Engineer: The target is nitronate monooxygenase from Mesangiospermae: MGWKGVLGFDYGVVQAPLGPDISGPELAAAVANAGAIGLLRLPDWPAPDHVRGLIQRTRSLTEKPFGAAIVLAFPHEENLRVVLEEKLAVLQVYWGEFPKERVDEAHRAGVKVLHQVGNLEEAAKAKEAGVDGIIVQGREAGGHVIGQV

The starting minibinder is: DSDLQVFEAFNEEENAYIFVISSKSERAVRRMAERILRELKEKGLISGYTKEFLEIRGEYFIVLKAIAN

Predicted complex (target, then binder):
Amino acid sequence: MGWKGVLGFDYGVVQAPLGPDISGPELAAAVANAGAIGLLRLPDWPAPDHVRGLIQRTRSLTEKPFGAAIVLAFPHEENLRVVLEEKLAVLQVYWGEFPKERVDEAHRAGVKVLHQVGNLEEAAKAKEAGVDGIIVQGREAGGHVIGQV
Amino acid sequence: DSDLQVFEAFNEEENAYIFVISSKSERAVRRMAERILRELKEKGLISGYTKEFLEIRGEYFIVLKAIAN
Repeated sequence: MGWKGVLGFDYGVVQAPLGPDISGPELAAAVANAGAIGLLRLPDWPAPDHVRGLIQRTRSLTEKPFGAAIVLAFPHEENLRVVLEEKLAVLQVYWGEFPKERVDEAHRAGVKVLHQVGNLEEAAKAKEAGVDGIIVQGREAGGHVIGQV
Repeated sequence: DSDLQVFEAFNEEENAYIFVISSKSERAVRRMAERILRELKEKGLISGYTKEFLEIRGEYFIVLKAIAN
């Protein structure tokens, strides 16, 4: 597969989009403590202080790496900035464009980028932007990291 | 249809399978965890495991970690 080597972790990423308010600190930490990458599903509105609180709470529950998921279709710049300032292990993005300049910004912060896409055209754009992994999702919930950059 | 979901990953450093099992039915989550464990044991694939149970806003989870042989 090889994608784990591209991500720089010794284990796989668990995608956890189980609902907008369910993938929070407790679940993310439990997944991280087990040895996978748990993801905080961040608000679909600007809430930088709340995002910092979610991260602090997660850090109180685990010493392992974890990440966050952001829906690009909604205002996300302030929440994204917090993710990068806090140097989370992984940023998952979906439902929007995440161009090379944004990917480069995440990489300068040491953050790996996963882009969830719905078709081959979007996958090609994500690869061109330099993301660390691509998640191809059908119409049902769940998914895996497919392909390498 | 069923709302049962299973996500899986492999941690190469720890040589471990990690499963995150979720459903609005506690019974479904527990039965799936036992089914996964039974299959892994029958195939001789694991030497041990741990489970963590969570309930969050009416959804039930088991985070299952199984150490590979």

Analyst: The structures, and every verdict on whether binding rises, falls or holds, come from computation rather than measurement.

Engineer: What happens with V20L and L54N, in binder strands 2 and 3?

Analyst: Computed binding drops sharply. In the parent, the best design so far, Val20 rests against target Val14 and Val31, and Leu54 against target Ala30. The variant has no reliable placement. Either crowding by leucine or the polarity of asparagine could disturb this hydrophobic surface.

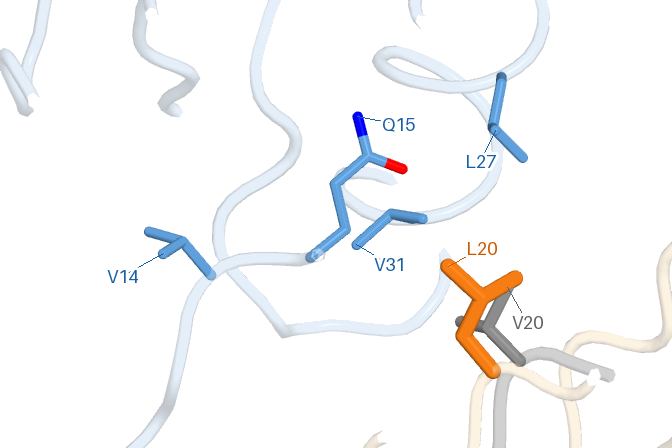
V20L near target Val14, Gln15, Leu27 and Val31, with the old side chain gray, the new one orange and target residues blue. These views use one predicted model apiece and draw its polar contacts as dashes; the text follows the consensus of the predictions, so the two can differ.

Engineer: How about E12F, V20I and I56Y?

Analyst: They are predicted to impair binding severely. Binder loop residue Glu12 lies against target Lys4, and Ile56 in strand 3 against target Leu27. All the replacements add bulk, which may not fit, but the docking is too uncertain to identify a cause.

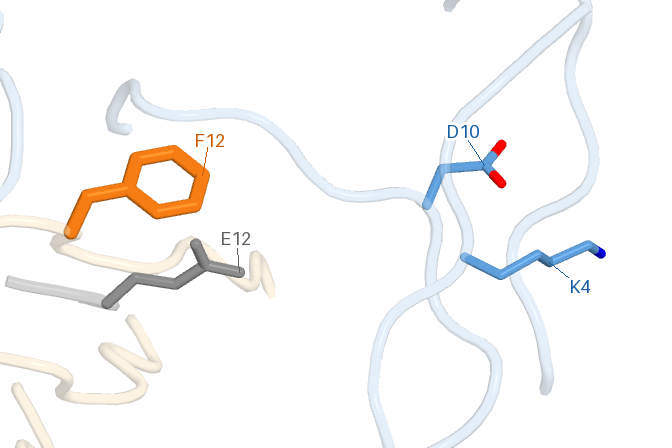
E12F beside target Lys4 and Asp10.

Engineer: And E59R with K65R, both in strand 4?

Analyst: Computed binding is essentially unchanged, so the parent stays. Glu59 packs against target Ile22, whereas Arg59 only grazes it and Leu18. Arg65, also long and positive, preserves lysine's packing and hydrogen bond to the backbone of target Ala34. Binder Phe10 gains contact with target Trp3.

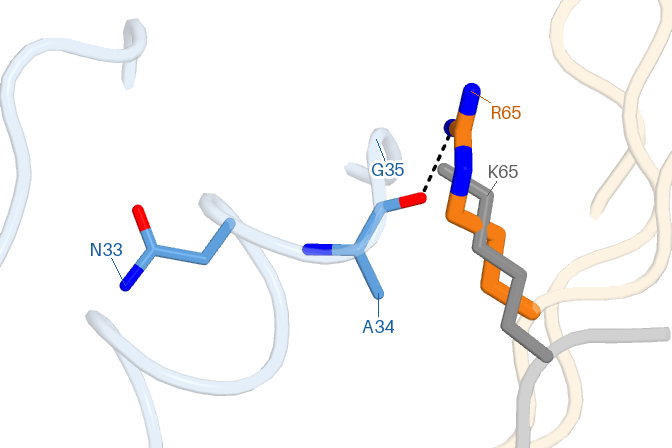
K65R beside target Asn33, Ala34 and Gly35.

Engineer: What does E52G do in strand 3?

Analyst: It is expected to reduce affinity greatly, leaving no dependable model of the complex. Glu52 only brushes target Ala30, hardly enough to explain that. Glycine's flexibility may instead destabilize the binder's strand.

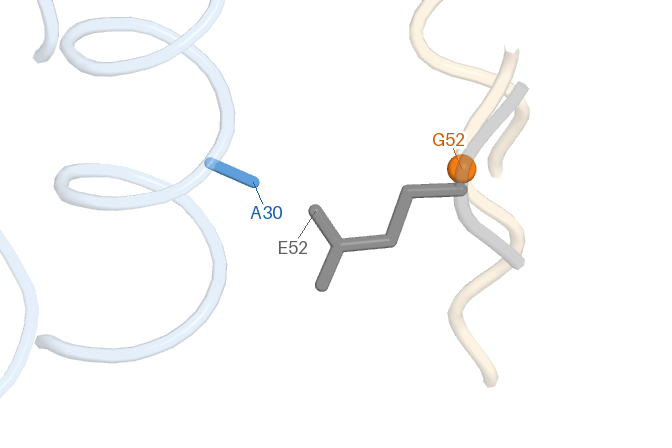
E52G next to target Ala30.

Engineer: What about F10Y and K65L?

Analyst: Computed binding falls steeply, and the docking becomes uncertain. Phe10, in strand 1, pairs its backbone with target Gly12, which tyrosine could also do in principle. Leucine's side chain cannot supply Lys65's hydrogen bond to target Ala34, a plausible but unisolated cause.

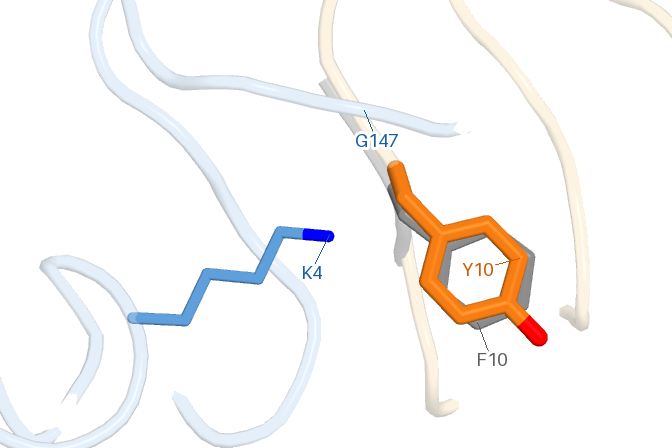
F10Y with target Lys4 and Gly147.

Engineer: How do N11Y, E12M and E59Q fare?

Analyst: The trio is predicted to impair binding badly, with no trustworthy pose. Asn11, in strand 1, packs against target Tyr11 and hydrogen-bonds to the backbone of target Gly35. A large ring probably cannot reproduce that, though losing either glutamate may also matter.

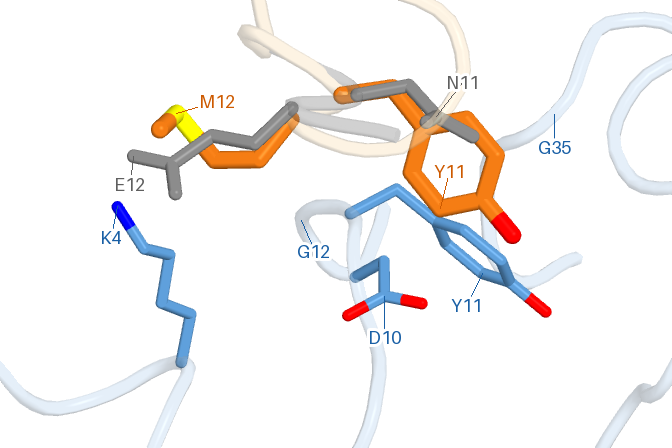
N11Y and E12M, laid onto the earlier pose, near target Lys4, Asp10, Tyr11, Gly12 and Gly35.

Engineer: What comes of F7S, I18V and E59R?

Analyst: They are expected to enhance affinity, and this becomes the parent. In strand 1, Phe7's packing against target Val14, Gln15 and Gly142 gives way to Ser7's light touch on Ala16. Val18, in strand 2, keeps target Ala34 and Ala36 but loses Gly35. Arg59 skims target Leu18, and binder Ile56 gains target Ile22. Smaller side chains may let the sheet settle better, but no replacement earns individual credit.

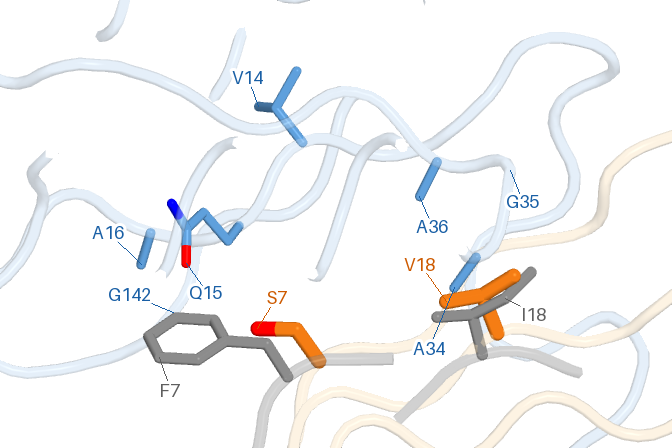
F7S and I18V among target Val14, Gln15, Ala16, Ala34, Gly35, Ala36 and Gly142.

Engineer: And E8V, in strand 1?

Analyst: Computed binding goes down. Glu8 lies against target Val6, while valine makes no lasting contact. The shorter, branched side chain may simply lack the reach.

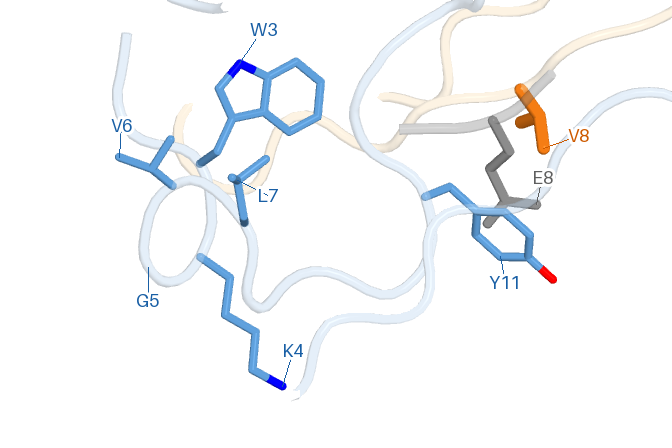
E8V near target Trp3, Lys4, Gly5, Val6, Leu7 and Tyr11.

Engineer: What about E14R, in the loop after that strand?

Analyst: A large loss of affinity is expected. Glu14's salt bridge with target Lys64 is replaced by neighboring positive charges, and binder Lys65 loses its hydrogen bond to target Ala34. Turning attraction into repulsion is the likely reason.

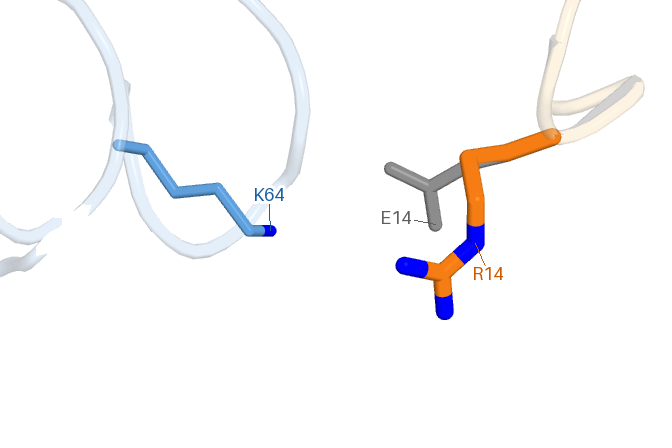
E14R beside target Lys64, with the old binder laid onto the new pose.

Engineer: How do I36V, L54N and R57K do together?

Analyst: Computed binding goes far down. Helix position 36 has no stable target contact with either residue. In a binder loop, Lys57 keeps arginine's contact with target Asp21 and adds a salt bridge. But Asn54 gives up leucine's packing against target Glu26 and Ala30, and binder Val63 leaves target Val31. Lost nonpolar packing may outweigh the charge pair, consistent with the earlier L54N trial, although neither isolates it.

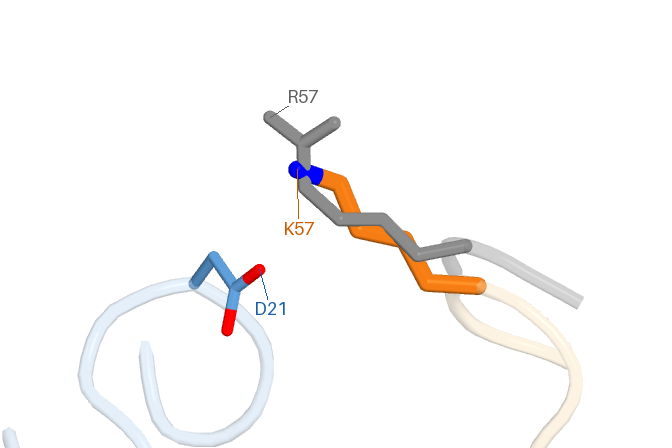
R57K beside target Asp21.

Engineer: What happens with A16V and K65R?

Analyst: The pair is predicted to improve binding and is carried forward. In strand 2, Ala16 has no persistent contact, while Val16 just reaches target Ala34. Arg65 retains the packing and hydrogen bond there. Valine suits strands and may stiffen the sheet, but these modest contact changes do not settle the cause.

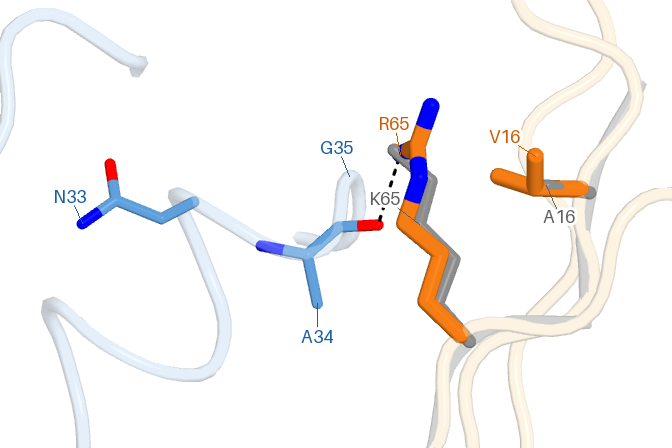
K65R and A16V near target Asn33, Ala34 and Gly35, with the old binder laid onto the new pose.

Engineer: And N11L with E12D?

Analyst: They are expected to reduce affinity substantially. Leu11 packs against target Gly35 and Ala36 but loses asparagine's hydrogen bond. Asp12 forms a salt bridge with target Lys4 in place of Glu12's backbone pairing with target Asp10. The binder shifts, and its Glu14 loses target Lys64. The new contacts apparently cannot compensate for those polar anchors.

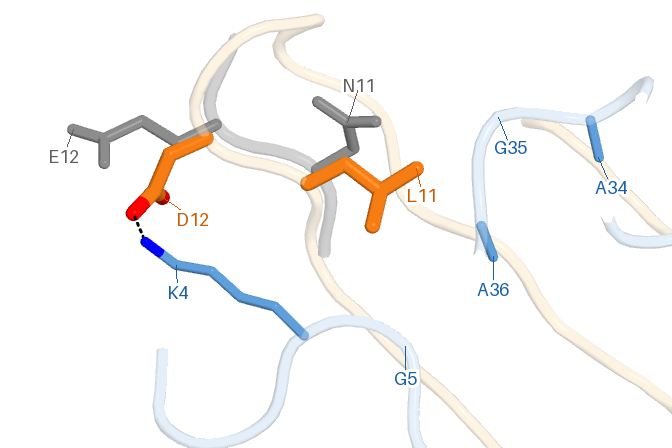
N11L and E12D near target Lys4, Gly5, Ala34, Gly35 and Ala36, with the old binder laid onto the new pose.

Engineer: What about N11D and R59N?

Analyst: Computed binding plunges, and no convincing complex emerges. Arg59 only skims target Leu18, so suspicion falls on position 11. Aspartate matches asparagine's size but lacks the amide donor for target Gly35's backbone. Tyrosine and leucine lack that amide too, though each comes with other replacements.

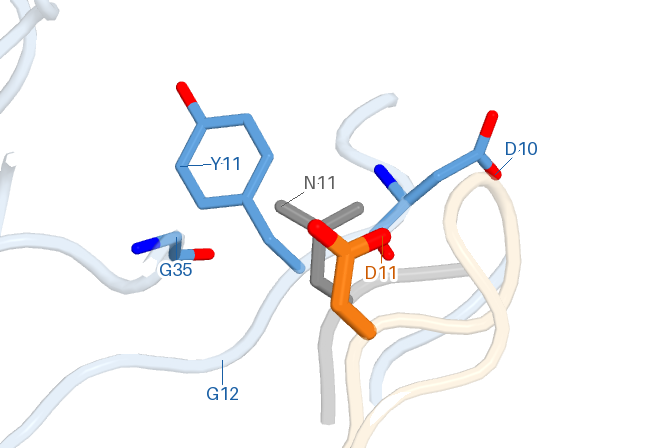
N11D near target Asp10, Tyr11, Gly12 and Gly35.

Engineer: How do E8Q, E14Q and L54F fare?

Analyst: They are predicted to impair binding heavily. Gln8 brushes target Val6 and Leu7, where this parent's Glu8 has no steady contact. Phe54 keeps target Ala30 but loses Glu26. Neutral Gln14 only grazes target Ala34, Gly35 and Lys64, without a salt bridge. Together with E14R, that suggests the negative charge matters.

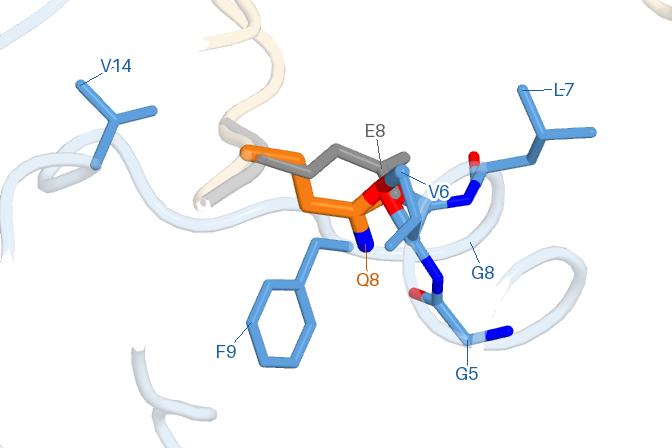
E8Q near target Gly5, Val6, Leu7, Gly8, Phe9 and Val14, with the old binder laid onto the new pose.

Engineer: What does K43R do in the binder's helix?

Analyst: Computed binding goes up, giving a new parent. Lys43 has no consistent target contact, whereas Arg43 hydrogen-bonds to the backbone of target Val6. The pose shifts, binder Val6 meets target Phe9, and binder Glu8 pairs its backbone with target Asp10 and Gly12. Arginine's longer reach and extra donors may hold this target loop against the binder.

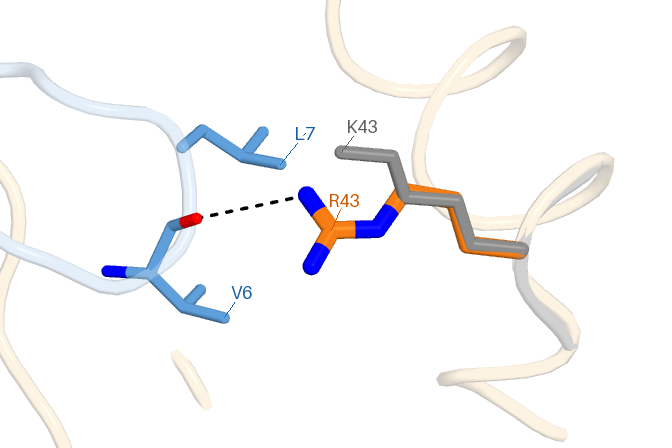
K43R beside target Val6 and Leu7, with the old binder laid onto the new pose.

Engineer: And V63F, in strand 4?

Analyst: It is expected to reduce affinity. Phenylalanine keeps valine's contacts with target Ala30 and Val31 and adds Leu27. Binder Val20 gains target Gln15, but binder Leu54 moves from target Ala30 to Leu27. The ring may disturb an already snug fit.

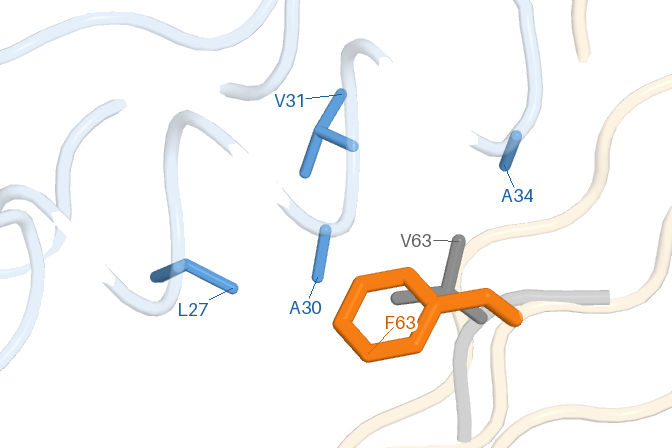
V63F among target Leu27, Ala30, Val31 and Ala34.

Engineer: What about F10M, E12V and R43K?

Analyst: Computed binding declines. Phe10's backbone hydrogen bond to target Tyr11 gives way to glancing contacts by methionine. Val12 brushes target Phe9 and Asp10, where Glu12 has no stable partner. Lys43 loses the bond to target Val6. As the pose shifts, binder Ala9 gains target Gly12, but binder Val6 loses target Phe9, and Glu8 loses its bonds to target Val6 and Asp10. This partly undoes K43R's gains, suggesting that the reversal contributes.

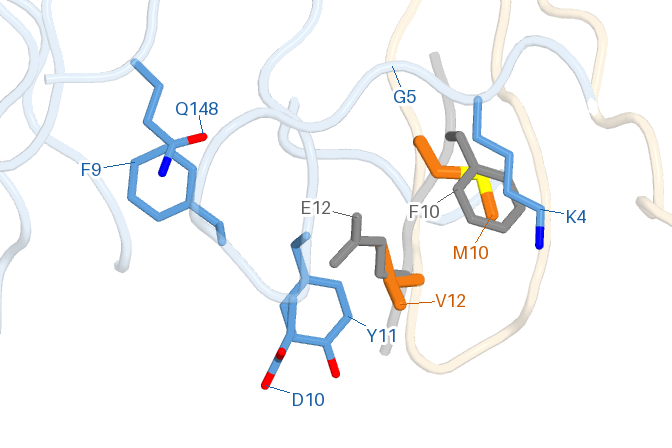
F10M and E12V near target Lys4, Gly5, Phe9, Asp10, Tyr11 and Gln148.

Engineer: Which design comes out best overall?

Analyst: The one carrying F7S, A16V, I18V, K43R, E59R and K65R. It has a confidently modelled interface and is predicted to bind far better than the start: DSDLQVSEAFNEEENVYVFVISSKSERAVRRMAERILRELKERGLISGYTKEFLEIRGRYFIVLRAIAN

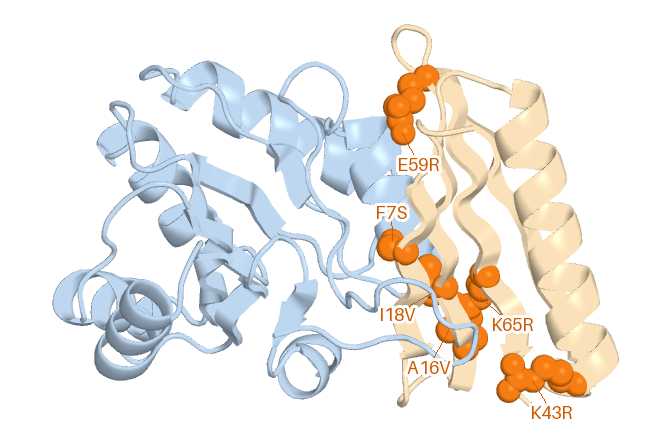
The whole final complex, with the target pale blue, the binder pale orange and side chains that differ from the start as orange spheres.

Engineer: So what does this target want from a binder?

Analyst: The predictions favor a strand whose backbone, at binder Glu8 and Phe10, hydrogen-bonds to target Asp10, Tyr11 and Gly12. Binder Arg43 holds target Val6, while hydrophobic Val6, Phe19, Met32, Ile36 and Leu40 on the binder cradle target Leu7 and Phe9.

They also favor an amide at binder position 11 for target Gly35, a negative charge at 14 for target Lys64, a positive one at 57 near target Asp21, and lysine or arginine at 65 for target Ala34. Binder Val18, Leu54, Ile56, Phe61 and Val63 provide nonpolar packing over target Ile22, Leu27, Ala30, Val31 and Ala34.

The clearest things to avoid are valine at binder position 8, arginine at 14, glycine at 52 and phenylalanine at 63. On evidence from combined replacements, the predictions also disfavor replacing Asn11 or Leu54 and enlarging Val20.